The target is the small ribosomal subunit protein eS6 from a Candidatus Diapherotrites archaeon.

Target sequence: MNIIVSDPKTRKAHVKAVDTMPYQGMKLGQEVDLSEIGLDGYKGIITGGSDKTGTPMRVNFPGTGRKKLLIYPGVGFRDGEKGERKKRPLRGNVIANDIHQLNIKVTHAGSKSLDELLPAQPKEKKESKK

Starting binder sequence: GMPAYMKKEAEEYKAMITSKEDYIMLLVLEDYVDELANMYKIDGLSEEEKEVMALLMLKAYNQGASEEELIRIFMEAYKEFQ

Predicted structure:
Amino acid sequence: MNIIVSDPKTRKAHVKAVDTMPYQGMKLGQEVDLSEIGLDGYKGIITGGSDKTGTPMRVNFPGTGRKKLLIYPGVGFRDGEKGERKKRPLRGNVIANDIHQLNIKVTHAGSKSLDELLPAQPKEKKESKK
Amino acid sequence: GMPAYMKKEAEEYKAMITSKEDYIMLLVLEDYVDELANMYKIDGLSEEEKEVMALLMLKAYNQGASEEELIRIFMEAYKEFQ
């Protein structure tokens, strides 16, 4: 399970891997304290997420359930033409254990940088061999 | 390209955003625009197009729009961008 933490100041996203999804019972649009994931002094807004099948959370669907919505499958629909409509699953707006990815945007930064608190391989290593 | 009436409507609504709650929901809807584009395999939306979509969706959301209505706004805006 991954939490994607985006910081508008650095314009970088950082990944926090977790064994259990935190913030259960909270919903899209809630501001949360990121100290629960090791980011002391940080706060952020839950802006999105998806379940383990990649189904996105729905802004207007309360709860943890899934709903199939009959929608057109893609672009190119034209007037008077019946495109093939498909039921596509959408997931409710409340966080539960089925959420595999959670997107959080930082609103209040702590004293330590996310690079320090969430150390991961840099995109590019600057040291060459020898 | 983007119709002038849509850009004007979005800009007017953006100027009316004064609450923290609306700003927060705009951030949520901007992320949702990206997820809808991915779900529909839409590439090449500009930053301006995404912002206009999110603003029109926020306006409808604040008027009580259902999820189906938000998705329709996204799809209709995309069709108008073509």

All structures and effects on binding described here are computational predictions, and none has been measured.

What happens when the binder takes E35L in helix 2, S66E in a loop and E67G in helix 4? The variant is disfavored by the calculation. Neither it nor the starting design, which is the running best, can be placed reliably on the target, so contacts offer no explanation.

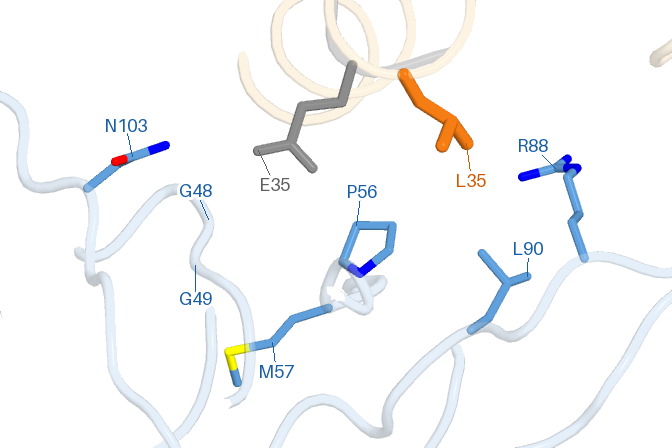
E35L near target G48, P56 and R88; in the close-ups, old side chains are gray, new ones orange and target residues blue. Each close-up shows one of several predicted models, with close polar atoms joined by dashes; the text goes by what most predictions agree on, which may be fewer bonds.

How do V28S in helix 2 and A65Q in a loop fare together? They score below the running best. Both exchange a nonpolar side chain for a polar one, but the binder's position stays uncertain and neither can be singled out.

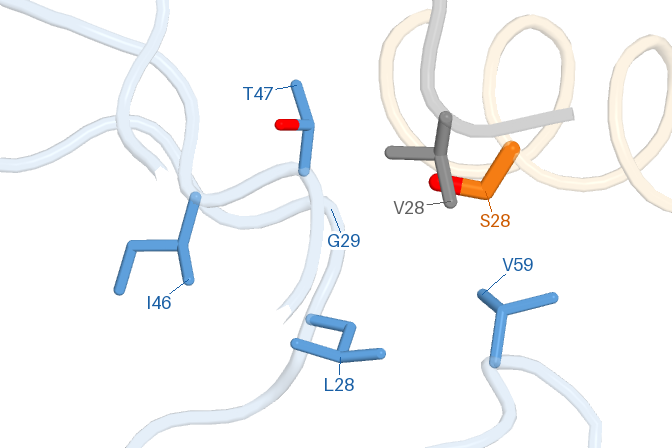
V28S near target G29, T47 and V59.

What about I24W and L27Y in helix 2, with E67D in helix 4? The predicted effect is negative. Larger aromatic side chains and a shorter acid still leave the binder without a dependable placement.

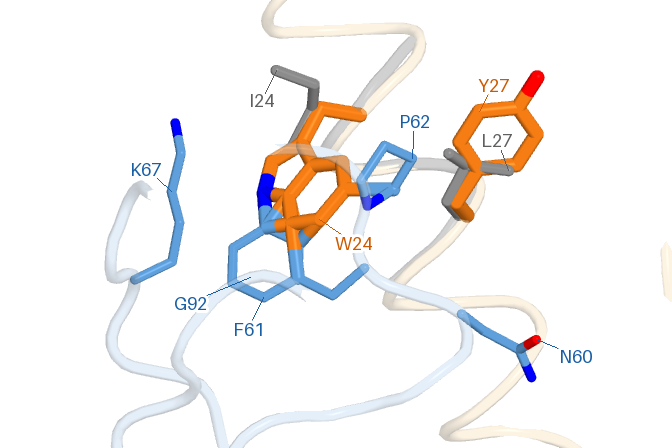
L27Y and I24W near target N60, F61 and P62, with the old binder laid onto the new pose.

How does the calculation treat L27I and E35F in helix 2, plus E68R in helix 4? It disfavors them. One acid becomes aromatic and another reverses its charge, yet no clear binding arrangement emerges.

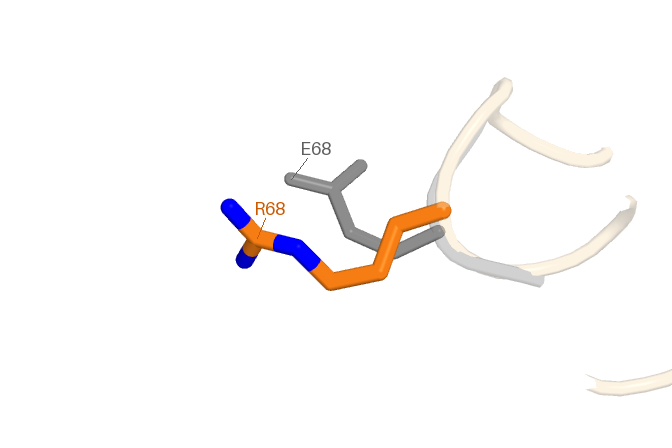
E68R, with the old binder laid onto the new pose and no target residue close enough to draw.

What follows from L27V, A65E and E67I, spread over helix 2, a loop and helix 4? This variant scores below the running best. An acid is added at 65 and removed at 67, and the docking remains too uncertain to interpret.

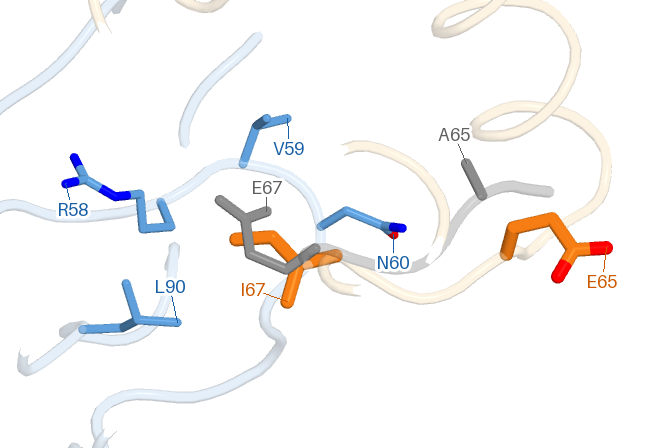
E67I and A65E near target R58, V59, N60 and L90.

What do L29F, E35D and Y40F, all in helix 2, do together? They are predicted to be tolerated, scoring about level with the running best. The binder does now take a definite position: its F29 lies against target V59, D35 against target P56, and F40 against target I71, F77 and R88. Since this brings no overall gain, the substitutions are not kept.

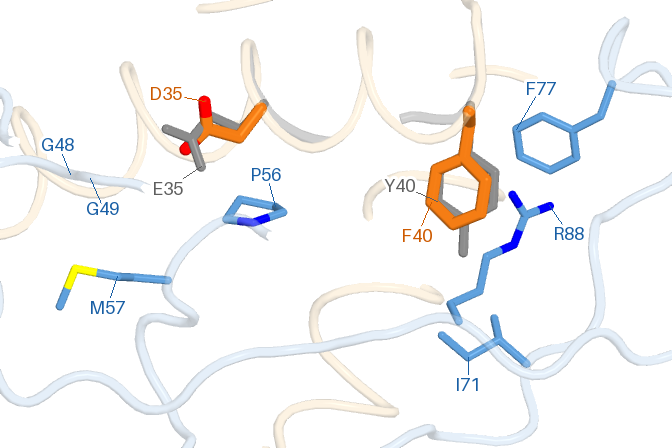
Y40F and E35D near target P56, I71, F77 and R88.

What does E67Q do alone in helix 4? It is predicted to be damaging. Glutamine keeps roughly the size of glutamate but lacks its charge. No trustworthy contacts are available, but glycine, aspartate and isoleucine here also belonged to disfavored variants, which suggests that both charge and reach may matter.

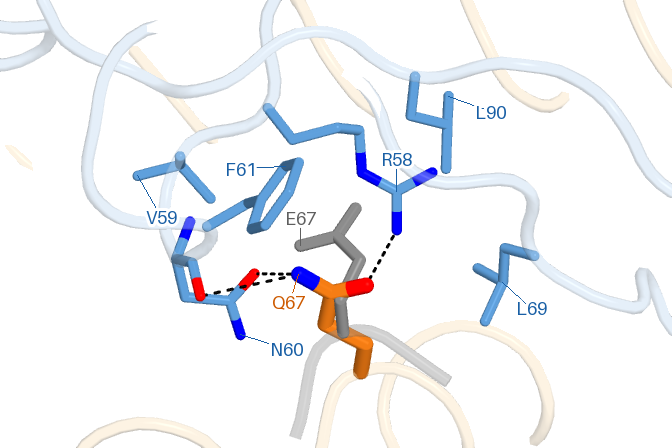
E67Q near target R58, L69 and L90.

How does Y40R in helix 2 compare? It scores below the running best. A positive side chain replaces an aromatic one, and the placement stays unresolved. If position 40 faces target R88, as it did when it held phenylalanine, repulsion between the arginines is a possible cause.

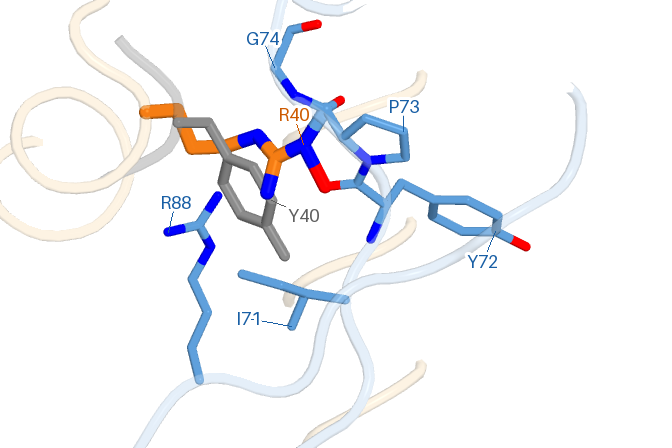
Y40R near target I71, Y72 and R88.

What comes of pairing D31S in helix 2 with E68F in helix 4? The predicted effect is negative. Both remove an acid, and the model finds no settled orientation to explain the loss.

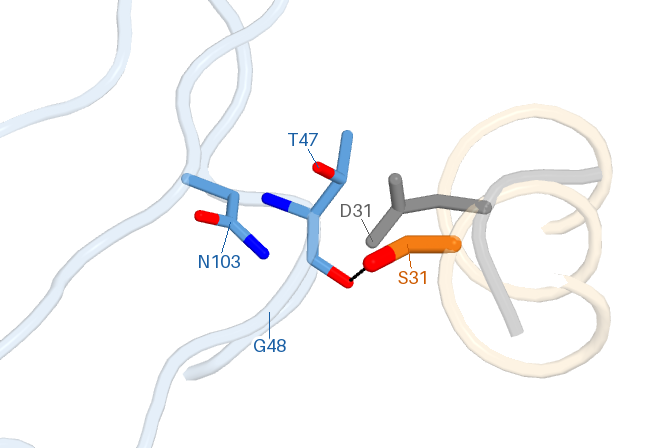
D31S near target T47, G48 and N103.

And E68F by itself? It is about neutral in the calculation and is not kept. The binder gains a defined position, with the new ring resting on target Y72. Comparison with the previous variant points to D31S as the costly substitution, at least alongside F68.

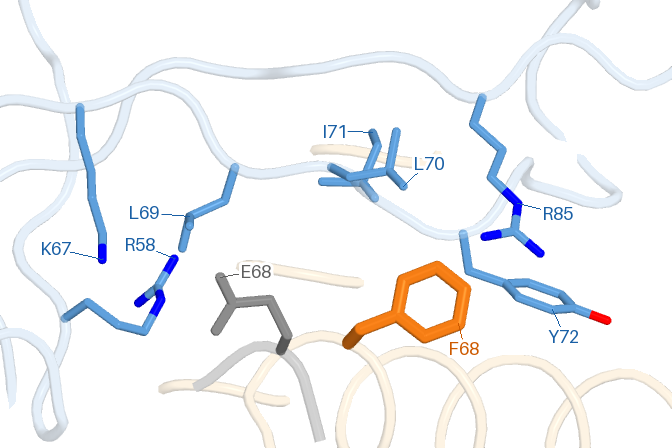
E68F near target L69, I71 and Y72.

What is the effect of K20H in helix 2? The score is essentially unchanged. Histidine is shorter and usually uncharged, but the placement is as uncertain as before, and the starting design remains the running best.

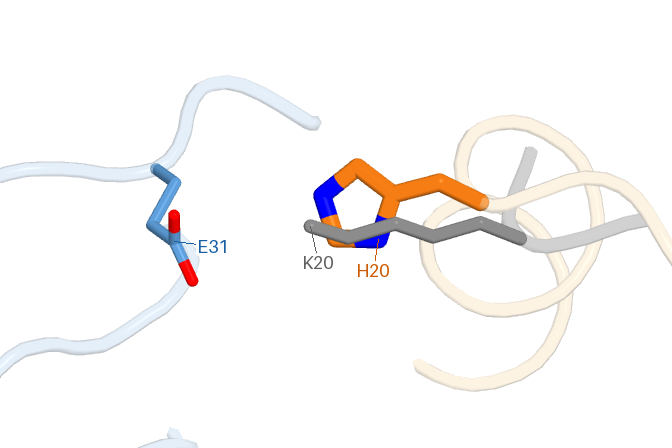
K20H near target E31.

What happens with L70Q in helix 4? It is strongly favored by the calculation and becomes the running best. The binder now docks in a defined way, although Q70 itself makes no consistent contact with the target, so its contacts do not explain the gain. A polar amide in place of leucine may alter how helix 4 sits, allowing other residues to engage.

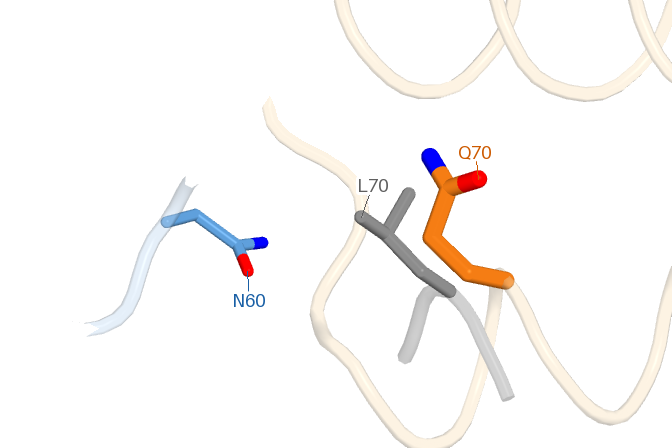
L70Q near target N60.

With Q70 in place, how do D31Q in helix 2 and I71F and Y78M in helix 4 fare? The modelled interface deteriorates. Binder D31 lies against target strand residues T47 and N103 and hydrogen-bonds to N103; Q31 touches both but loses that bond, perhaps because it is too long. Binder position 71 meets target I71 with either side chain, and position 78 has no lasting contact in either form. The lost bond is a plausible cause, though it is not tested alone.

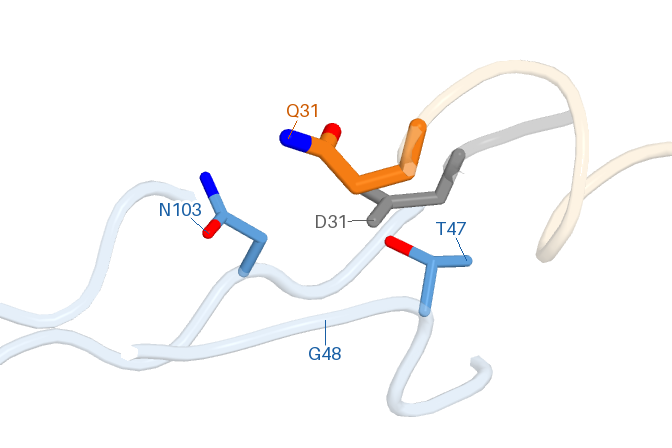
D31Q near target T47, G48 and N103.

What about L27E and D31L, a turn apart in helix 2? They score far below the running best, and the binder loses its defined placement. Binder L27 had rested against target K105, and D31 had hydrogen-bonded to target N103. Leucine's side chain cannot make that bond, while glutamate may be a poor substitute for nonpolar contact along the lysine's carbon chain. Either or both could be responsible.

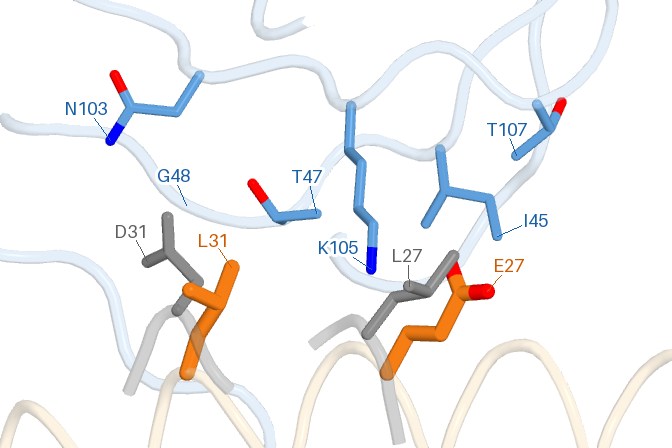
D31L and L27E near target T47, N103 and K105.

What results from D31N and Y40D in helix 2, with M75L in helix 4? The modelled interface improves, and all three join Q70 in the running best. Binder N31 keeps the hydrogen bond to target N103 and adds one to the backbone of target T47, plausibly because an amide can donate as well as accept at aspartate's length. Binder Y40 only grazed target I71, whereas D40 forms a salt bridge with target R88, consistent with the earlier penalty for arginine here.

At binder position 75, a faint contact with target G74 gives way to faint ones with target I71 and R88, and binder E68 also comes to rest on target I71. The new polar bonds are a likely source of the gain, but no single substitution can be credited.

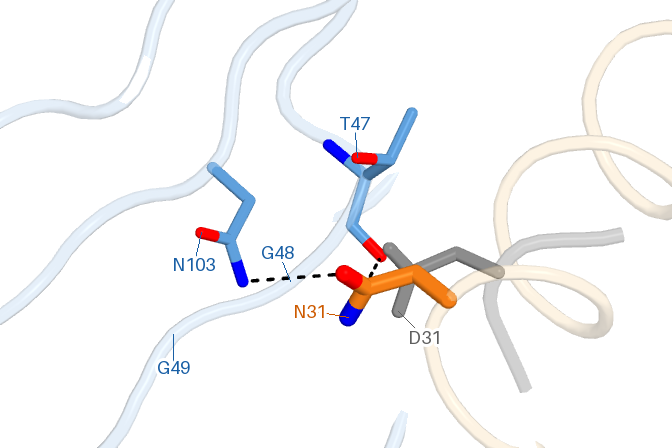
D31N near target T47, G48, G49 and N103.

How do Y61N in helix 3 and E76D in helix 4 compare with that design? They are predicted to be advantageous, and both are carried into the running best. Binder Y61 leaned against N60 in a target loop, while the smaller N61 hydrogen-bonds to it. Binder position 76 stays at the fringe, brushing target V75 before and target G74 after. Pairing the amides seems the likelier explanation, though the two substitutions are not separated.

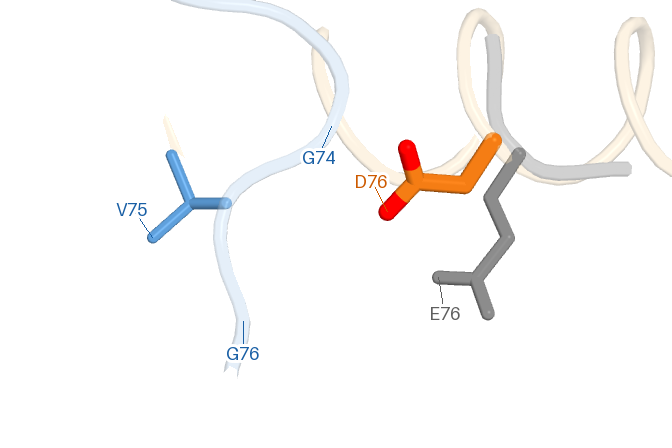
E76D near target G74, V75 and G76.

What does E35I do in helix 2? It scores far below the running best and is not kept. Both side chains lie against target P56, and binder R72 gains contact with target Y72, but binder N31, a turn from the substitution, loses its hydrogen bond to target N103. The branched isoleucine may shift the helix or upset the polar surroundings of that bond. Leucine and phenylalanine at 35 also appeared in disfavored variants and aspartate in a tolerated one, which fits a preference for an acid.

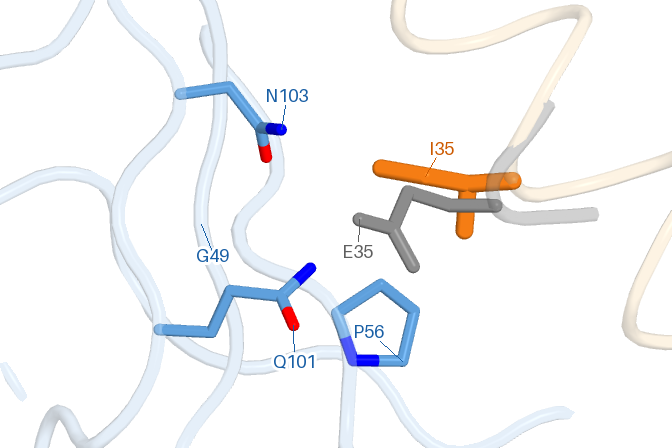
E35I near target G49, P56, Q101 and N103.

The best design overall carries D31N, Y40D, Y61N, L70Q, M75L and E76D. It scores far above the start, and its interface is predicted with confidence.

Final binder sequence: GMPAYMKKEAEEYKAMITSKEDYIMLLVLENYVDELANMDKIDGLSEEEKEVMALLMLKANNQGASEEEQIRIFLDAYKEFQ

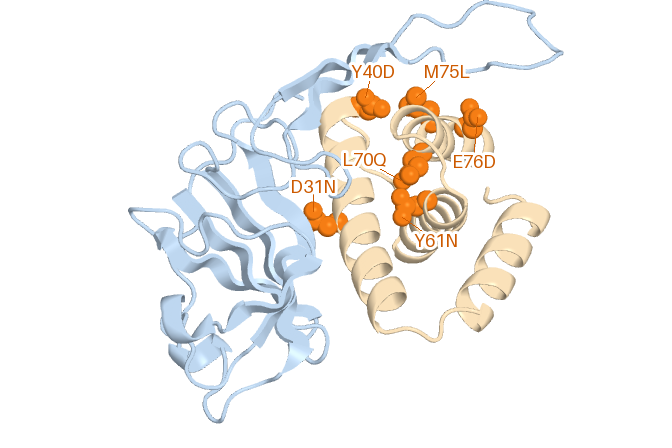
The whole final complex, with the target pale blue, the binder pale orange and side chains that differ from the start as orange spheres.

Against this target, the predictions favor nonpolar contacts along helix 2, combined with well-matched polar groups. Binder I24 covers target G29 and I45, M25 and V28 meet target V59, and L27 rests on target K105. Further along, binder Y32 lies against target R58, and M39 against target P56, R88 and P89. These positions carry the modelled interface, though none was varied alone. The same helix appears to need a short hydrogen-bonding side chain at 31, with asparagine reaching target T47 and N103, glutamate at 35 beside target P56, and an acid at 40 opposite target R88.

In helix 4, the predictions favor glutamate at 67, which forms a salt bridge with target R58 and lies against target L69 and L90. They also favor glutamine at 70, which in the final design hydrogen-bonds to that same arginine. Binder I71 supplies nonpolar contact with target I71 and R88, E68 also touches target I71, and R72 hydrogen-bonds to the backbone of target Y72. In helix 3, a small amide at 61 suits target N60.

The calculations argue most directly against leucine at binder position 70, isoleucine at 35, arginine at 40 and glutamine at 67. With less certainty, because they came in combinations, they also argue against serine, glutamine or leucine at 31 and glutamate at 27.